Target: Protein yippee-like, from Mesangiospermae (possibly one domain of it): MGRLFVLTLEGKIYSCKHCGTHLALSESIVSKSFHCRHGKAYLFSKVVNVTSGEIENRMMMTGMHTVADIFCVCCGSIVGWKYETAHEKSQKYKEGKSVLERFKISGPDGSHYWASHETHVAGSDADDV
Starting binder, a nanobody, numbered sequentially along the chain shown: QVQLQESGGGLVQPGGSLRLSCAASGRISGDDILSWFRQAPGKEREFVATARWSGGRTFYADSVQGRFTVSRDNAKNTVYLQMNSLKPEDTAVYYCAILKIYDYLKAKLYWGQGTQVTVSS
Every structure and every change in binding described here is computed by a structure prediction model, and none has been measured in the lab.

Looking at D31N, the predicted binding verdict is favorable against the starting design. Residue 31 sits in the binder's CDR1, where the aspartate only grazes target G2. The asparagine's side chain hydrogen-bonds to the backbone of G2 and also packs against target L4. Elsewhere, binder I101 now packs on target T51. Asparagine is about the same size as aspartate but carries no charge, which may suit this stretch of target backbone better. N31 is carried forward, and this becomes the working design.

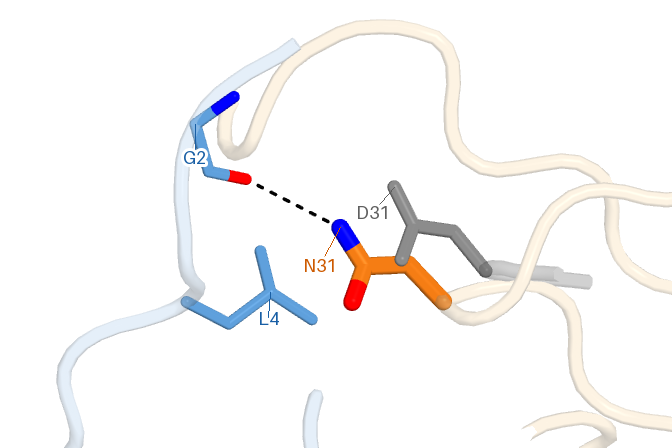
Close-up of D31N, with the old side chain in gray, the new one in orange and target residues G2 and L4 in blue. These views use one predicted model apiece and draw its polar contacts as dashes; some don't hold up in repeat predictions, and the text doesn't count them.

If we introduce L99F into the working design, what the model expects is much looser binding. L99 is a CDR3 residue whose side chain packs on target F71 and G76. With phenylalanine there, the model no longer settles on a reliable placement, so no new contacts can be read. The likeliest reason is size: the aromatic ring is bulkier than leucine and may not fit the same space. L99 stays.

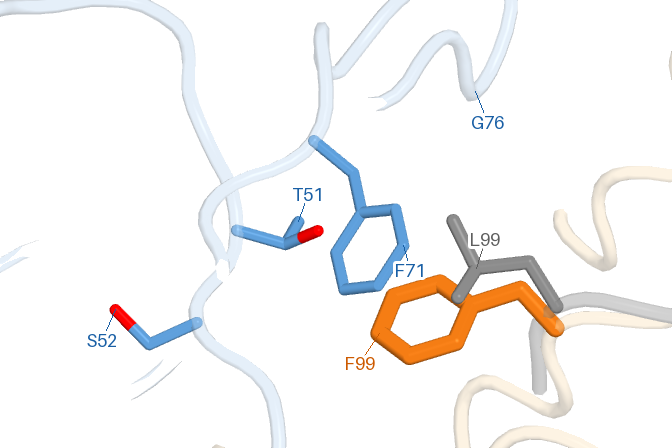
Close-up of L99F, laid onto the earlier design's pose, with target residues T51, S52, F71 and G76.

If the working design is edited by A107S, it is predicted to bind the target about as strongly as before. A107, in CDR3, pairs backbone to backbone with target S52. Serine keeps that pairing, and its side chain adds hydrogen bonds to T51 and to the backbone of S52 while packing on T51. Binder Y104 also gains a backbone pairing with S52 and packs on V73. The contacts don't explain why so many additions bring no predicted gain. The substitution is not carried forward, and alanine remains at 107.

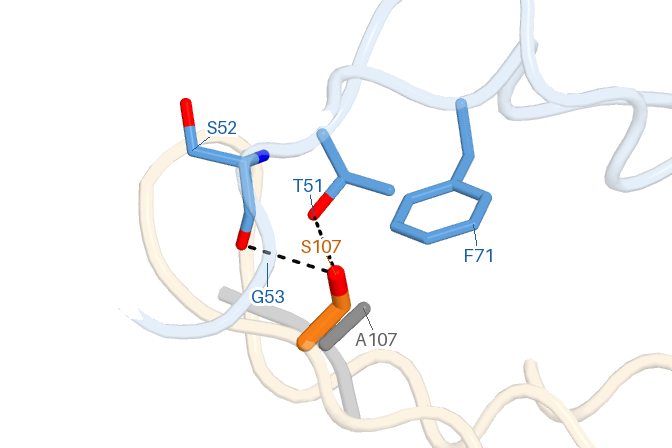
Close-up of A107S, with target residues T51, S52, G53 and F71.

Looking at R52K, F59W and Y104A together, the binding verdict is neutral by prediction. In CDR2, the R52 side chain hydrogen-bonds to the backbone of target V73 and C74; lysine keeps only the V73 bond. F59, also in CDR2, packs on target C19 and C75, and tryptophan holds both while reaching C74. In CDR3, Y104 makes only light contact with the target, and so does alanine. K106 gains a backbone hydrogen bond to T51, while L109 no longer packs on F71. Gains and losses may roughly cancel, but the round cannot separate the three substitutions. None is kept.

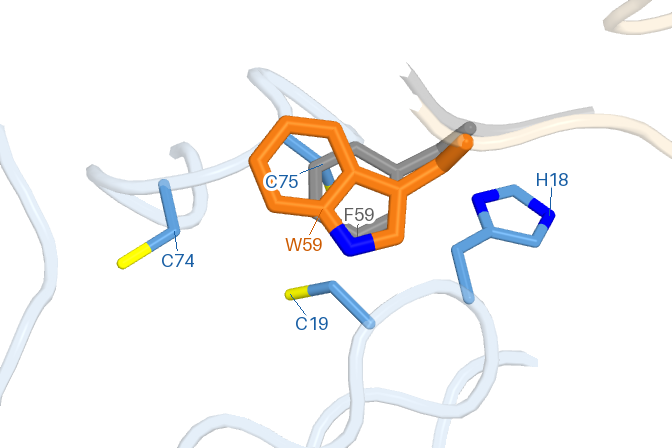
Close-up of F59W, with target residues H18, C19, C74 and C75.

With T50Y introduced, what we should see, according to the model, is far looser binding. T50 is a small CDR2 residue that packs on target C75 and hydrogen-bonds to its backbone through its side chain. Tyrosine also has a hydroxyl, but it sits on a much larger side chain, and the model finds no placement it trusts. Crowding is a plausible cause. The working design keeps T50.

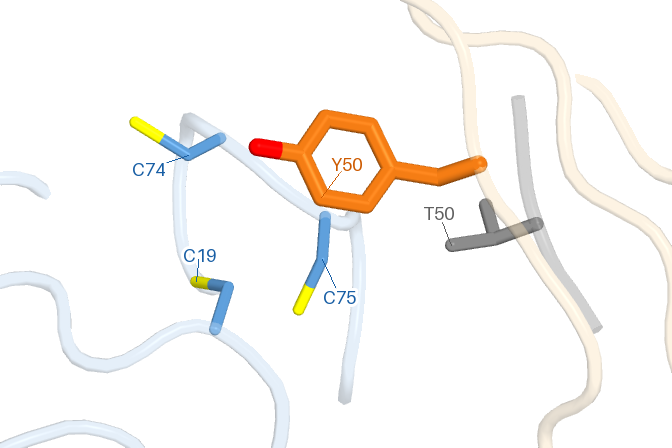
Close-up of T50Y, with target residues C19, C74 and C75.

If this binder is edited by R52W, L99V and A107Y, the prediction is that it will bind the target far less strongly. The substitutions remove the R52 hydrogen bonds to the backbone of V73 and C74, trim the leucine that packs on F71 and G76, and put a large ring where A107 pairs with S52. The new complex has no dependable pose, so its contacts cannot be compared one by one. Each change could plausibly do harm, by lost polarity or altered size, but the round does not say which matters most. All three are dropped.

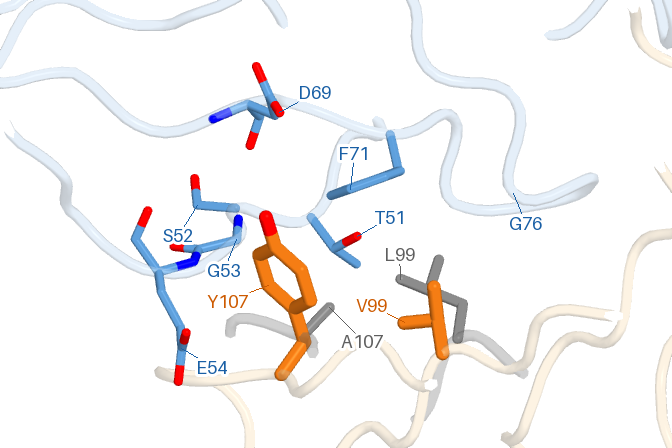
Close-up of A107Y and L99V, laid onto the earlier design's pose, with target residues T51, S52, G53, E54, D69, F71 and G76.

Looking at L99R, I101V and K106N, all in CDR3, the predicted binding verdict is strongly unfavorable. L99 packs on target F71 and G76, I101 packs on L4 and T51, and K106 merely brushes S52. Once again the model cannot place the edited binder with any certainty. Arginine puts a positive charge where a greasy side chain meets an aromatic ring, which may be part of the problem, though the blame can't be assigned within the trio. The working design is unchanged.

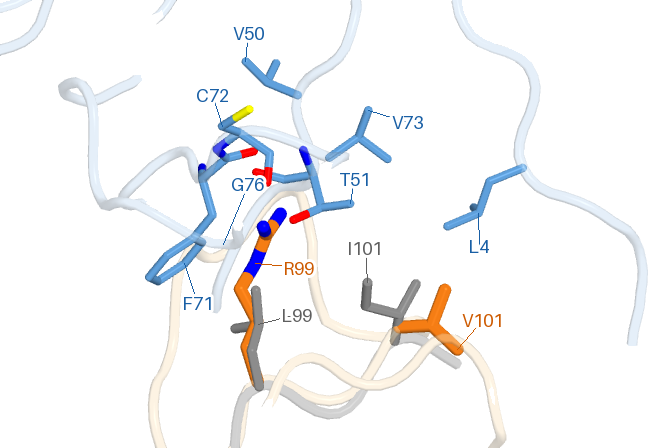
Close-up of L99R and I101V, laid onto the earlier design's pose, with target residues L4, V50, T51, F71, C72, V73 and G76.

If we introduce L99H, Y104F and A107V, the model anticipates much looser binding. This time the local contacts look respectable: H99 still packs on F71 and G76 and adds a side-chain hydrogen bond to the backbone of G76, while V107 keeps its pairing with S52 and packs on T51 and F71. F104, however, loses the light touches of Y104. Farther off, I33 no longer packs on G76, nor K108 on E54. Those losses may contribute, but they hardly account for so large a drop. None of the three is kept.

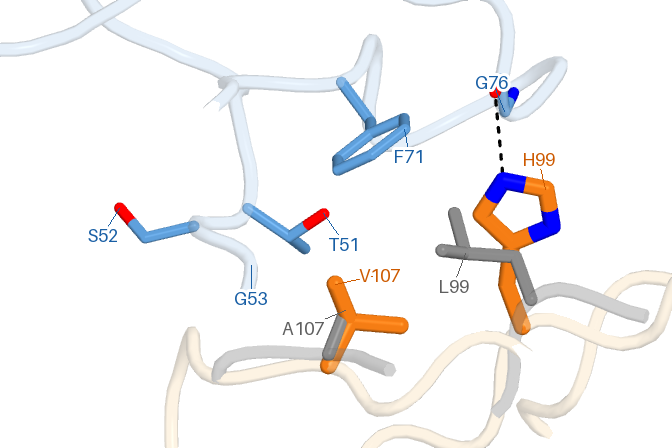
Close-up of A107V and L99H, with target residues T51, S52, G53, F71 and G76.

If the working design is edited by G55D, D103S and Y104R, it is expected to bind the target just as strongly. Residue 55, in CDR2, has no steady target contact before or after. In CDR3, S103 gains a backbone hydrogen bond to T51, and R104 pairs with the S52 backbone while its side chain hydrogen-bonds to the backbone of F5. Against that, R52 loses its bond to V73, I101 its packing on L4, and L109 its packing on F71. The likely reading is a trade of contacts with no net gain. The substitutions are set aside.

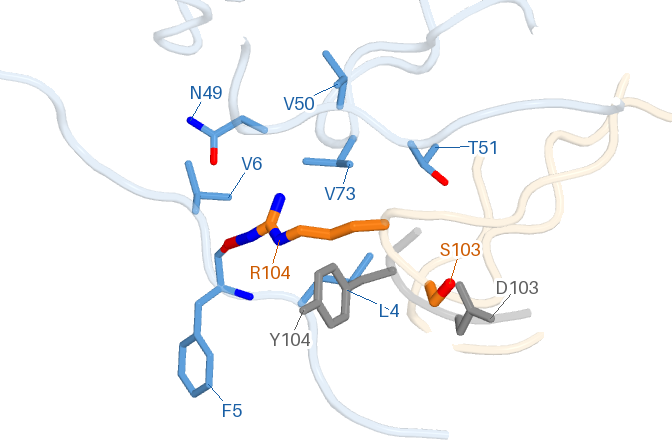
Close-up of Y104R and D103S, with target residues L4, F5, V6, N49, V50, T51 and V73.

Looking at L109R, the verdict on predicted binding is neutral. L109 lies in CDR3 and packs on target F71. Arginine still packs there, probably through the long carbon part of its side chain, and adds a hydrogen bond to the backbone of G76. Meanwhile E44, in the framework, stops packing on target R37. The exchange looks close to even, and L109 remains.

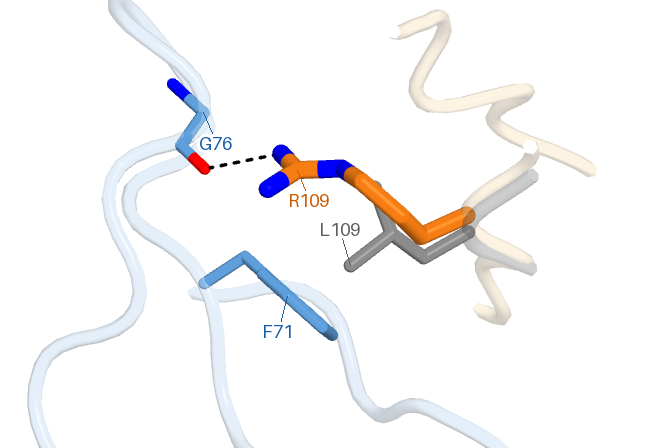
Close-up of L109R, with target residues F71 and G76.

With L105V in place, what we can expect from the model is looser binding. L105, in CDR3, pairs backbone to backbone with target S52, and valine preserves that. Y104 even picks up packing on R3, but N31 loses its hydrogen bond to the backbone of G2. Valine is smaller than leucine, and that lost bulk may disturb the loop indirectly; the contacts at 105 itself show no difference. L105 is retained.

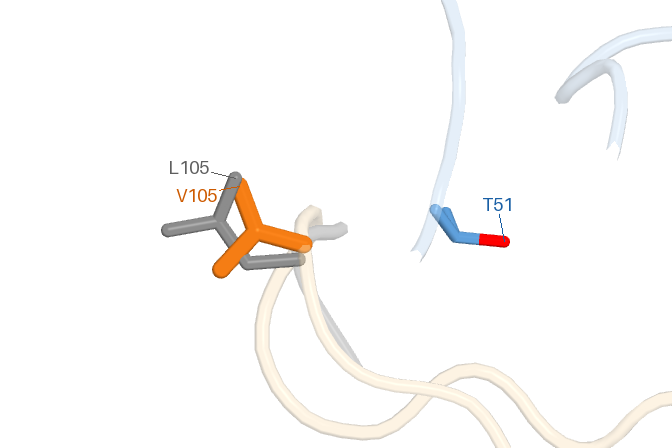
Close-up of L105V, with target residue T51.

If this binder is edited by F59T, Y104L and L105Y, it is predicted to bind the target less strongly. T59 packs on C19 but no longer on C75. L104 packs on L4 and forms a backbone hydrogen bond to T51, whereas Y105 gives up the backbone pairing with S52 and keeps only faint contact. I33 gains V73, S35 gains a side-chain hydrogen bond to the backbone of C75, and E44 loses R37. The smaller side chain at 59 and the lost pairing at 105 are reasonable suspects, but the round does not separate them. The working design stands.

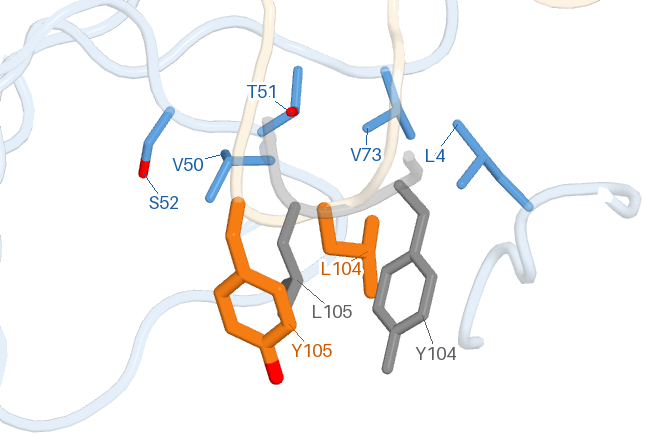
Close-up of Y104L and L105Y, with target residues L4, V50, T51, S52 and V73.

Looking at F59D, the predicted binding verdict is heavily unfavorable. F59 lays an aromatic ring against target C19 and C75. Aspartate is small and negatively charged, so it cannot replace that nonpolar packing, and the model loses any firm idea of how the binder sits. F59 stays.

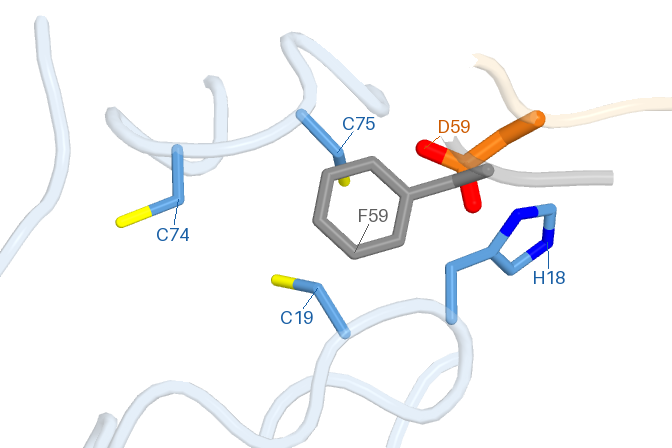
Close-up of F59D, with target residues H18, C19, C74 and C75.

If we introduce D103S, Y104L and A107S together, what the model foresees is tighter binding. All three lie in CDR3, facing the target strand at T51 and S52. S103 makes a backbone hydrogen bond to T51, and L104 pairs backbone to backbone with S52. S107 keeps the S52 pairing, and its side chain bonds to T51 and to the S52 backbone. Only E44's packing on R37 is lost. The denser bonding along this strand may explain the gain. A107S alone is predicted neutral, so the improvement seems to need its partners, though their shares are unknown. All three join N31 in the working design.

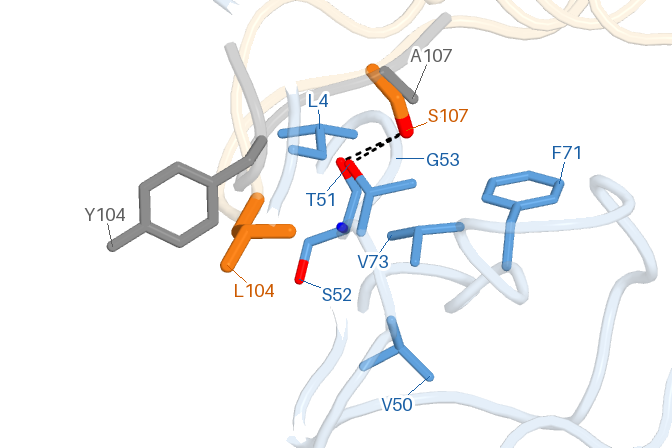
Close-up of A107S and Y104L, with target residues L4, V50, T51, S52, G53, F71 and V73.

If the new working design is edited by I33L, R57V and L99W, the model has it binding the target far less strongly. I33, in CDR1, packs on C74, C75 and G76; R57, in CDR2, lightly touches C19; and L99 holds its place on F71 and G76. The edited binder has no trustworthy pose. Tryptophan's bulk at 99 is a plausible cause, but the other two changes cannot be cleared. None is carried forward.

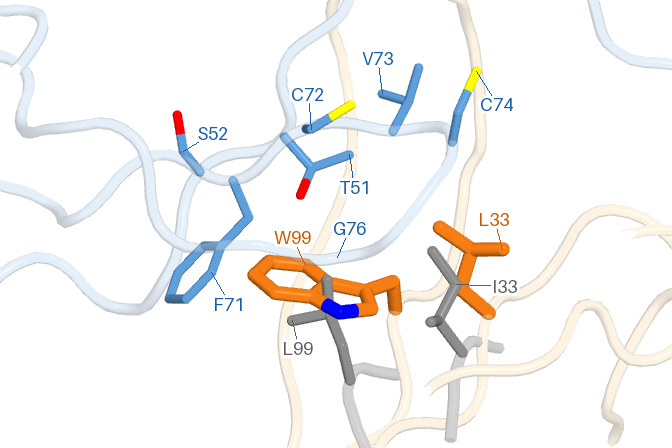
Close-up of I33L and L99W, with target residues T51, S52, F71, C72, V73, C74 and G76.

Looking at R52T, I101L and L104I, the binding verdict is very unfavorable in prediction. T52 loses the side-chain hydrogen bond to the backbone of V73 and just grazes C74. L101 still packs on T51 but not on L4, while I104 packs on L4 and swaps its pairing with S52 for a backbone hydrogen bond to T51. I33 gains V73, but N31 lets go of L4 and L99 of G76. Threonine is probably too short to reach as arginine does, though the three effects stay entangled. The working design is kept.

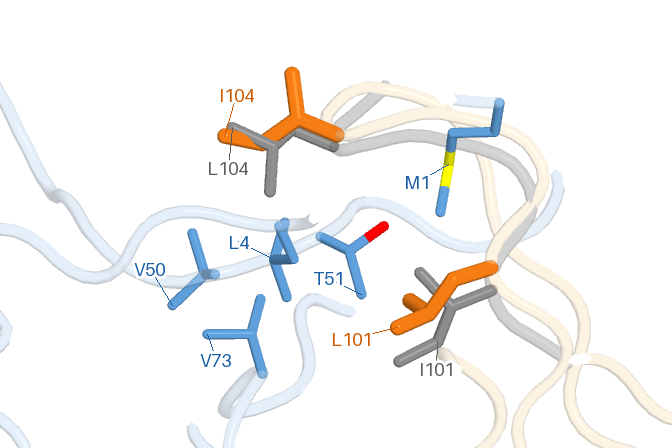
Close-up of L104I and I101L, with target residues M1, L4, V50, T51 and V73.

The best design overall is therefore the starting nanobody with D31N, D103S, Y104L and A107S. It is predicted to bind far better than the start, and its modelled interface earns moderate confidence.
Final binder: QVQLQESGGGLVQPGGSLRLSCAASGRISGNDILSWFRQAPGKEREFVATARWSGGRTFYADSVQGRFTVSRDNAKNTVYLQMNSLKPEDTAVYYCAILKIYSLLKSKLYWGQGTQVTVSS

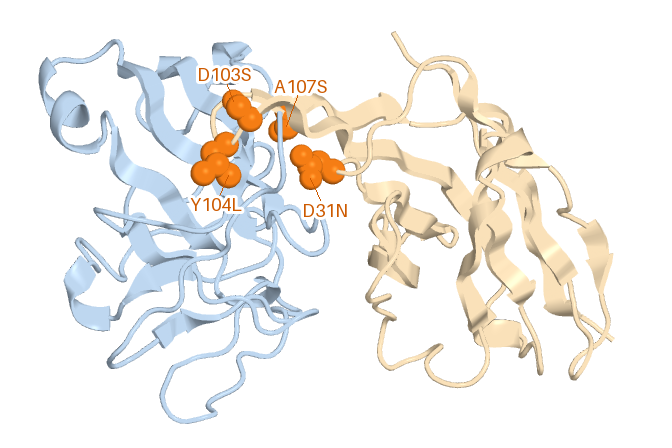
The whole final complex, with the target in pale blue, the binder in pale orange and the side chains that differ from the start as orange spheres.

For this target, the predictions favor a binder that fills a few nonpolar spots exactly and bonds closely to the exposed backbone around them. Position 99 is the strictest: it wants leucine, against F71 and G76. Phenylalanine alone is predicted to be very harmful, and valine, arginine, histidine and tryptophan all appear only in groups that fare badly. Position 59 wants a large aromatic side chain over C19 and C75. Tryptophan appears in a neutral group, whereas aspartate alone is strongly unfavorable and threonine sits in a weaker one. Position 50 wants a small side chain that can bond to the backbone of C75, as threonine does, and not tyrosine.

At 52, a long, positively charged side chain that reaches the backbone of V73 looks safest. Lysine is tolerated in its group, while tryptophan and threonine occur in groups that fall far behind. Position 31 favors uncharged, polar asparagine near G2 and L4. Along T51 and S52, the CDR3 backbone pairing is worth protecting: leucine at 105 is preferred to valine, and serine at 107 is at least harmless alone and helpful in company. Position 104 depends on its neighbors, since leucine appears in both a better and a worse group. Position 109 is more forgiving, accepting arginine without predicted gain. What to avoid is a change of size or charge at 99, 59 or 50, and the assumption that an added hydrogen bond must mean tighter binding.